# Mutations in a nanobody against an SCP domain-containing protein

The target is an SCP domain-containing protein from Pteriomorphia.

Target sequence: MVRSHNALRQCHGCSDLSQAEDLSKDAQMWADIIAEKGFLQYSELSGRGENIIFLDTNGLDPTGAEVTKMWYGQQKFHDFNNPRWRKDTMNFSQVVWRSTSEIGVGVAKIKGRDKMVVVAQYRPAGNGNMPGEFRKNVPPPHQ

Starting nanobody, numbered sequentially like the target: QVQLQESGGGLVQAGGSLRLSCAASGNVTFGLLAGWYRQAPGKEREFVAAITKDGGAYYADSVKGRFTISRDNAKNTVYLQMNSLKPEDTAVYYCASSLRNYWGQGTQVTVSS

All structures and effects on binding described here come from computational prediction, not laboratory measurement.

(1) L33M/Y58V likely disfavors complex formation relative to the starting design, which serves as the template until a mutant improves on it. In the template, CDR1 residue L33 rests against target D26, M29, W30 and L45, and CDR2 residue Y58 against target W30, I33 and K37. The mutant cannot be placed with confidence. Valine may be too short to replace the ring, but either mutation could be responsible.

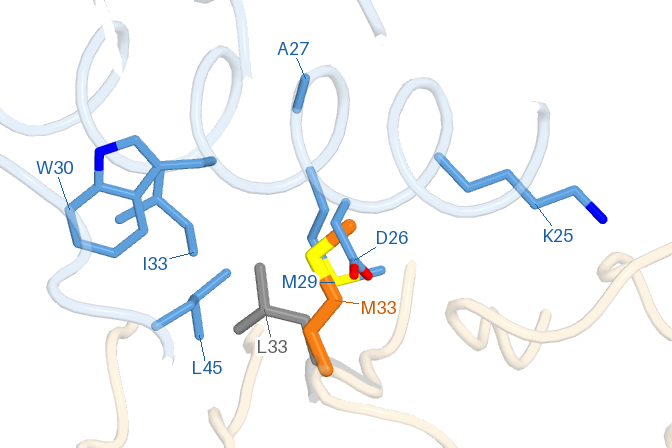
L33M overlaid on the template pose near target D26, M29, W30 and L45, with the old side chain gray, the new one orange and target residues blue. These views use one predicted model apiece and draw its polar contacts as dashes; the text follows the consensus of the predictions, so the two can differ.

(2) The sequence containing A50Y is predicted to bind much more loosely. A50, in CDR2, sets its methyl group against target M29 and I33. The tyrosine mutant has no reliable pose, suggesting that a large ring is hard to accommodate against this helix without disturbing the surrounding fit.

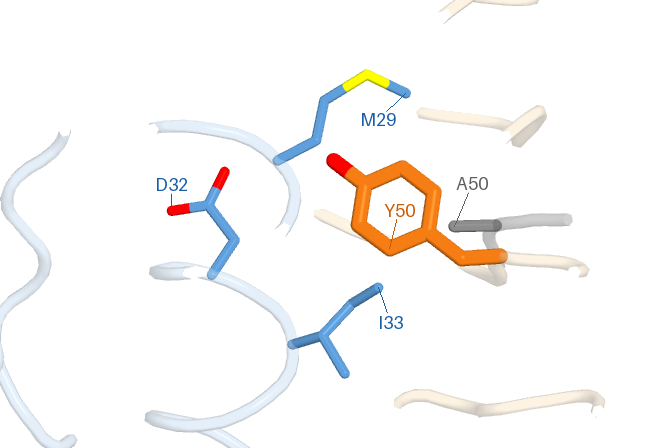
A50Y with target M29, D32 and I33.

(3) Compared with the template, the A50P mutant has far weaker predicted binding. How it would meet target M29 and I33 is unresolved. Proline is compact, but it restricts the backbone and lacks an amide hydrogen, so it may distort the strand presenting this position.

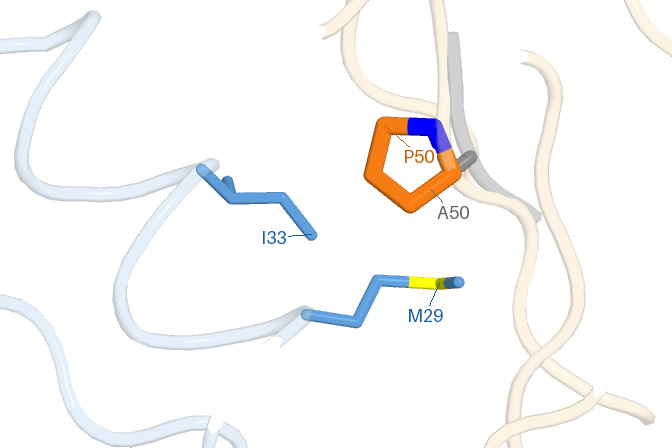
A50P overlaid on the template pose near target M29 and I33.

(4) Y58R likely disfavors complex formation strongly, and no dependable pose emerges. The binder's tyrosine offers a flat surface to target W30, I33 and K37. Arginine probably covers this largely nonpolar patch less well and may bring positive charge close to the lysine.

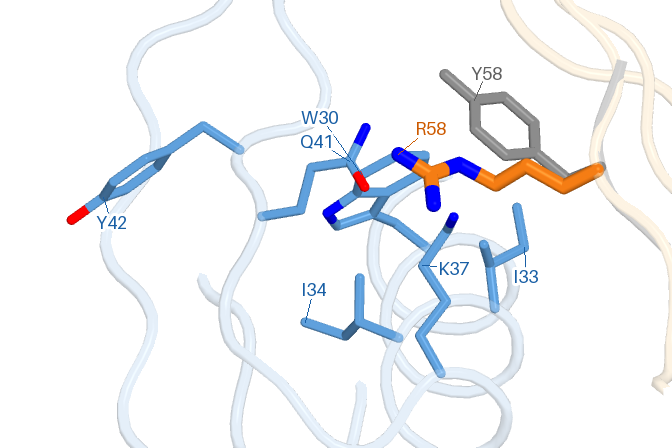
Y58R overlaid on the template pose near target W30, I33 and K37.

(5) With L32W/L99F, the nanobody is expected to bind much more loosely. In the template, L32 of CDR1 lies against target L45 and R48, and L99 of CDR3 against target Q28. The mutant's position is uncertain. Either aromatic replacement could crowd its site, and the two effects cannot be separated.

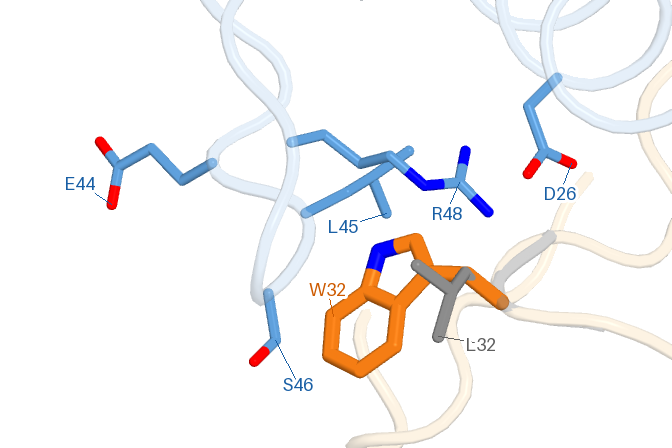
L32W overlaid on the template pose near target L45 and R48.

(6) Against the template, L33E/S98D is a far weaker binder in the prediction and has no settled pose. Binder L33 occupies a mostly hydrophobic site that includes target D26, while S98 of CDR3 only grazes target K25 and M29. Burying a carboxylate, or bringing either one near the target's acidic residues, plausibly explains the loss.

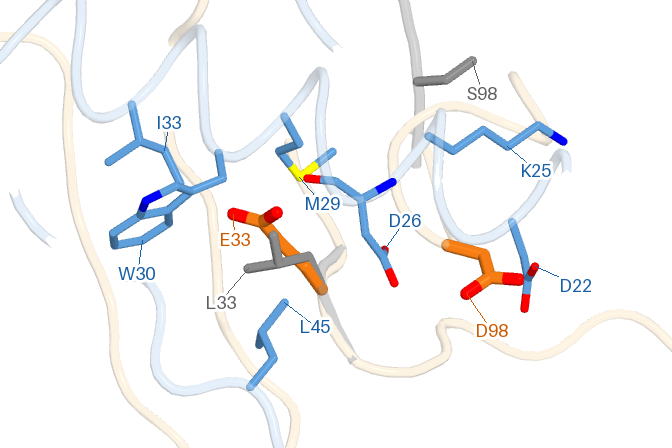
L33E/S98D overlaid on the template pose near target D22, K25, D26 and M29.

(7) S98Y likely carries a large penalty for complex formation. The binder's serine makes only slight contact with target K25 and M29, yet tyrosine leaves the complex without a credible arrangement. Light contact evidently need not mean room for a ring.

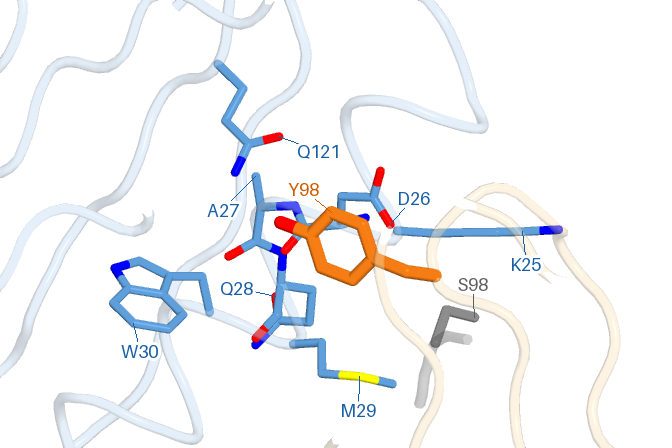
S98Y overlaid on the template pose near target K25, D26 and M29.

(8) The sequence containing G35L/S98D is modelled as binding much more loosely. G35 of CDR1 brushes target M29, as does S98, and the mutant cannot be positioned reliably. Leucine may obstruct this close approach, although the aspartate, shared with mutant 6, could also account for the result.

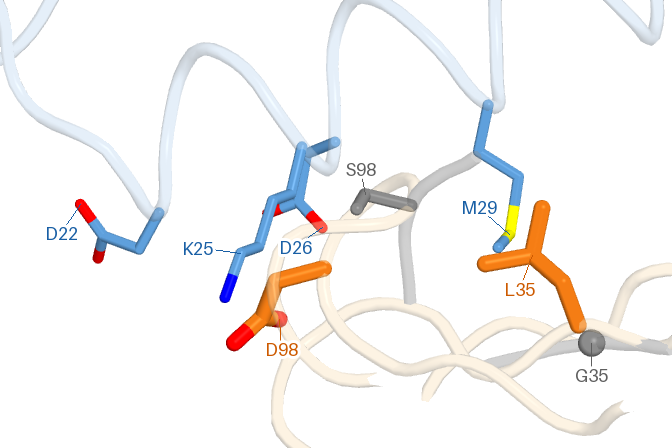
G35L/S98D overlaid on the template pose near target D22, K25, D26 and M29.

(9) Relative to the template, L33M/G56R is predicted to bind more tightly. Binder M33 keeps the contacts with target D26, M29 and L45 but loses W30. In CDR2, G56 had no stable contact, whereas R56 lies along target E44 and hydrogen bonds to the backbone of S43 and E44. This new attachment to a target loop is a plausible source of the gain, though neither mutation is tested alone. The mutant becomes the template.

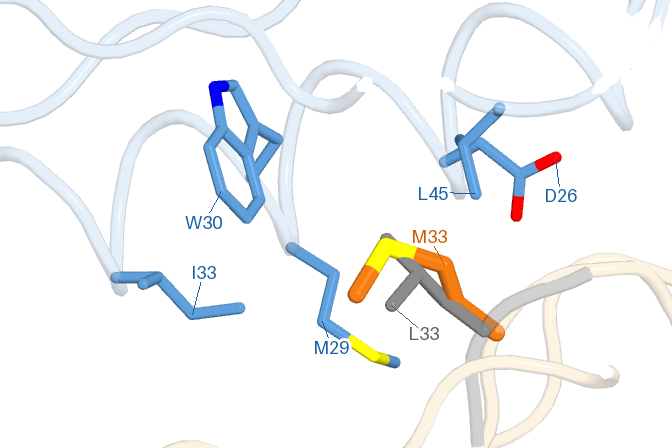
L33M with target D26, M29, W30, I33 and L45.

(10) L99K likely favors complex formation and is carried forward. In the current template, binder L99 only skims target D22, and K99 similarly skims target K25. These contacts do not explain the improvement, although lysine may suit the acidic neighborhood better than an exposed leucine does.

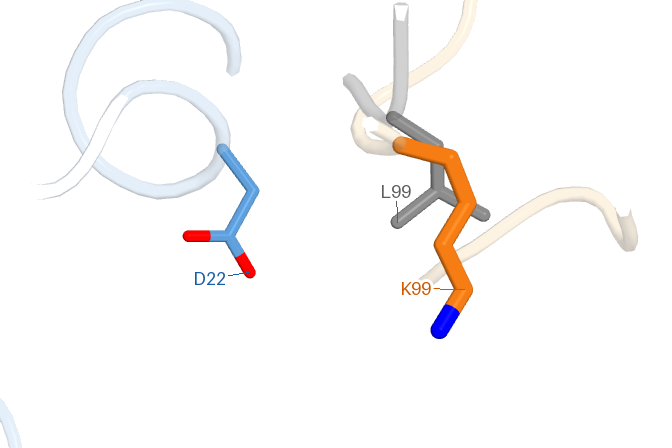
L99K with target D22.

(11) With R100G, the nanobody is expected to bind more tightly. R100, in CDR3, has no persistent target contact. G100 forms a backbone hydrogen bond to target K25, replacing one from binder S97, and binder K99 gains a salt bridge with target D22. Glycine's flexibility may let the loop settle differently against the helix. The mutation joins the template.

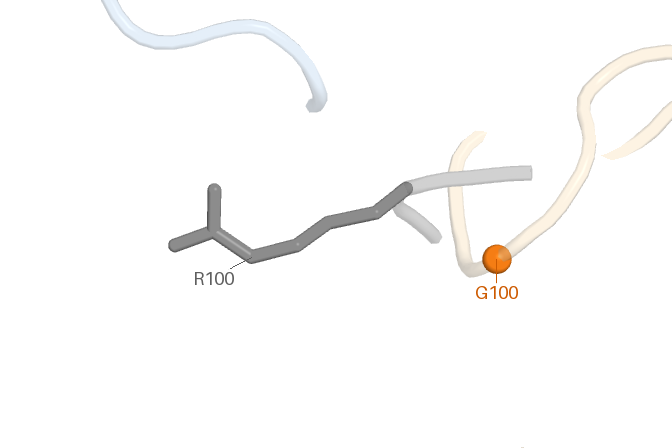
R100G, with no target residue close enough to be drawn.

(12) Compared with the template, T52W/Y58I has far weaker predicted binding and no trustworthy pose. T52 of CDR2 normally touches target L45, and Y58 covers target W30, I33 and K37. Tryptophan may be too bulky, but loss of the tyrosine, which also accompanies the setbacks in mutants 1 and 4, could suffice.

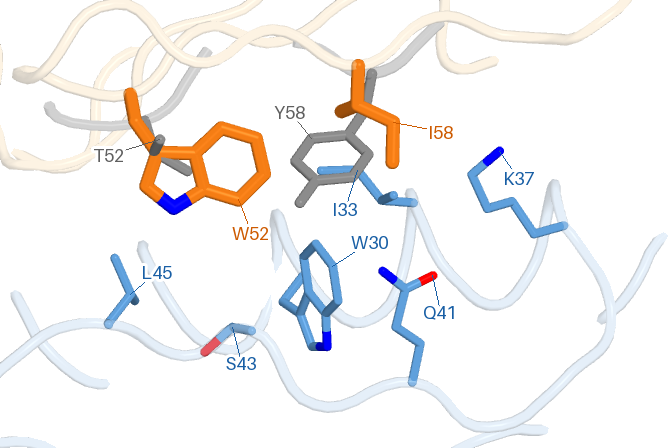
T52W/Y58I with target W30, I33, K37 and L45.

(13) G35N likely disfavors complex formation strongly. Binder G35 only just reaches target M29, and the asparagine mutant has no well-defined placement. Together with mutant 8, this suggests that the position tolerates added side-chain volume poorly, whether polar or nonpolar.

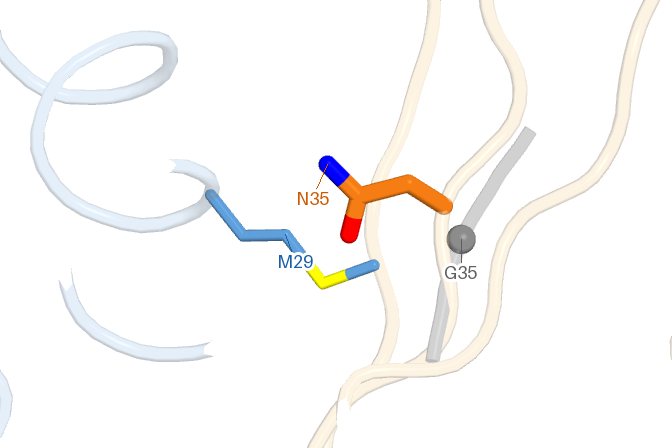
G35N with target M29.

(14) The sequence containing L32A/A50Y is predicted to bind more loosely. Binder A32 retains target L45 but loses R48. Y50 contacts target M29, D32 and I33 and hydrogen bonds to D32. Meanwhile, framework Y37 loses its hydrogen bond and packing with D32, binder M33 loses target D26, and framework D61 gains contact with target E36. The ring therefore fits in this background, but apparently by displacing existing interactions, and L32A may add to the cost.

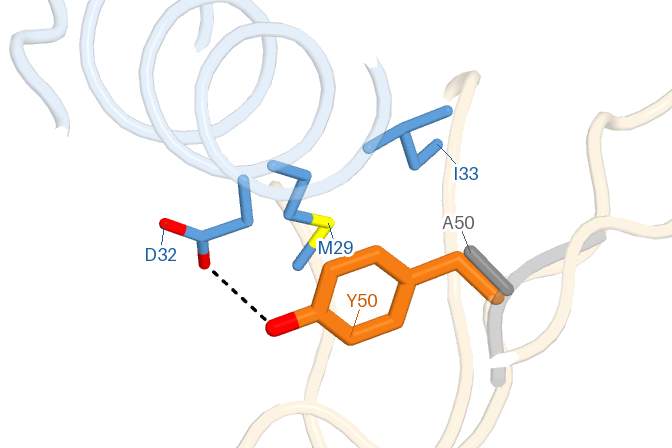
A50Y with target M29, D32 and I33.

(15) Against the template, A96G/S98V is the weaker binder in the prediction. Position 96 of CDR3 grazes target M29 either way. Binder S98 by now touches target D22 and hydrogen bonds to D26, while V98 makes no lasting contact. The K99 salt bridge, the G100 hydrogen bond and framework F47's contact with target D32 also disappear. New packing of binder K99 on target Q28 and binder Y102 on target E21 does not appear to compensate. The serine hydroxyl may anchor the loop, though A96G could also loosen it.

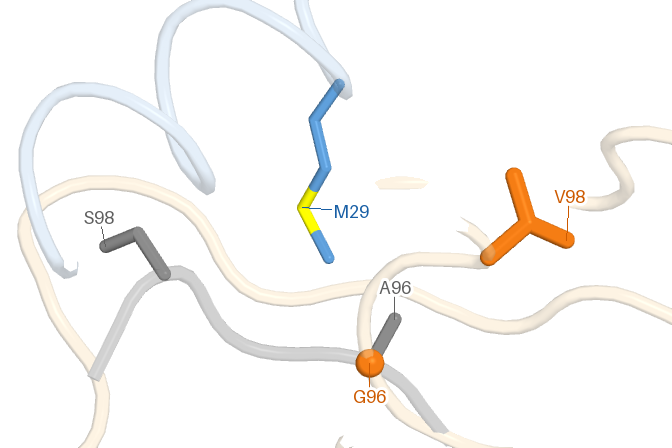
A96G/S98V near target M29, with the template overlaid on the mutant's pose.

(16) F30L/L32S likely favors complex formation, and both mutations enter the template. Position 30 of CDR1 has no consistent target contact before or after. Binder S32 still touches target L45 and exchanges packing against R48 for a hydrogen bond, while binder S98 loses contact with target D22. A small hydroxyl plausibly suits the arginine, but an indirect contribution from F30L cannot be excluded.

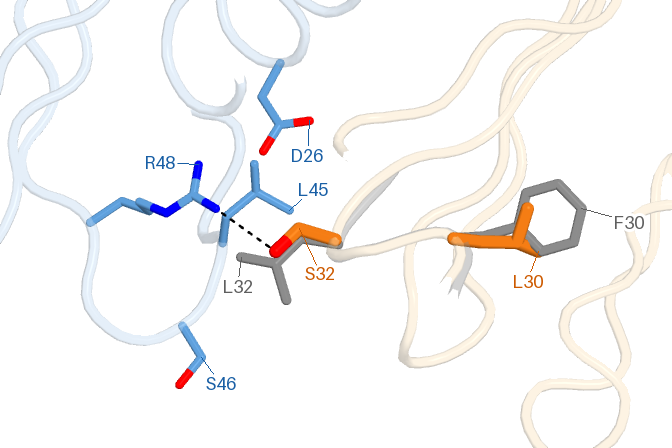
F30L/L32S with target L45 and R48.

(17) With Y102F, the nanobody is expected to bind about as tightly as before, so the template keeps tyrosine. Y102, in CDR3, hydrogen bonds to target E21 and rests on K25. F102 loses that bond but contacts target K25 and M29, and binder Y37 gains contact with M29 as A50 loses it. Either the hydroxyl contributes little or the new packing offsets its removal.

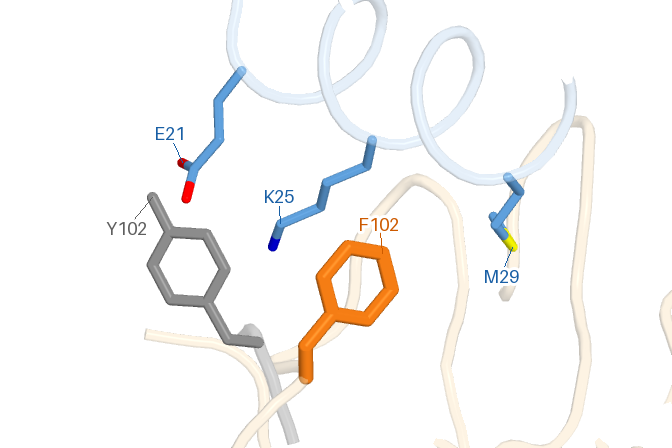
Y102F with target E21, K25 and M29.

(18) Relative to the template, S32Y/M33L has far weaker predicted binding. Binder Y32 contacts target L45, S46 and R48, trading the hydrogen bond to R48 for one to the S46 backbone. Binder L33 regains target W30, and S98 regains target D22. However, binder T52 loses target L45, R56 loses its hydrogen bond to the E44 backbone, and K99 loses packing on D22. The larger residue at 32 may shift the target loop away from CDR2, although the reversion at 33 could share the blame.

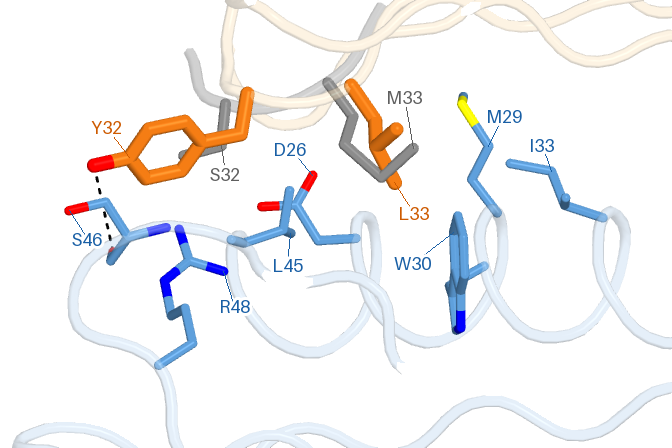
S32Y/M33L with target D26, M29, W30, L45, S46 and R48.

The best design is mutant 16, which carries F30L/L32S/L33M/G56R/L99K/R100G. It has a confidently modelled interface and is predicted to bind far better than the starting nanobody.

Final sequence: QVQLQESGGGLVQAGGSLRLSCAASGNVTLGSMAGWYRQAPGKEREFVAAITKDGRAYYADSVKGRFTISRDNAKNTVYLQMNSLKPEDTAVYYCASSKGNYWGQGTQVTVSS

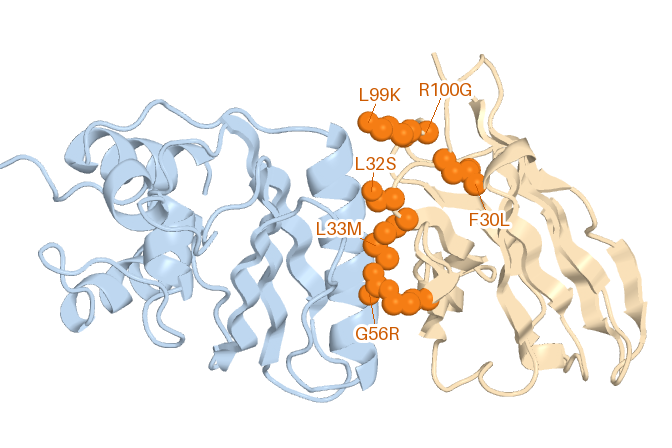
The final complex, with the target pale blue, the binder pale orange and side chains that differ from the start shown as orange spheres.

The predictions favor a close, largely nonpolar fit over the target helix bearing M29, W30 and I33. On the binder, this means a flexible hydrophobic side chain such as methionine at 33, glycine at 35, alanine at 50 and tyrosine at 58. Framework Y37 and F47 complete the surface around target D32 and I33.

Polar contacts are favored on either side. Toward the target loop, the best design uses S32 to hydrogen bond with R48, T52 to touch L45, and R56 to reach the S43 and E44 backbone, though these residues are not tested individually. In CDR3, the predictions prefer a small hydroxyl at 98 for target D26, lysine at 99 for target D22, and glycine at 100, whose backbone meets target K25. Tyrosine and phenylalanine serve about equally at 102.

The predictions argue against added bulk at 35, 50 and 98, proline at 50, and replacement of Y58. Large rings at 32 or 52 and acidic residues at 33 or 98 also look unfavorable, on the weaker evidence of paired mutations. Extra local contacts are not expected to help when they displace established ones elsewhere in the interface.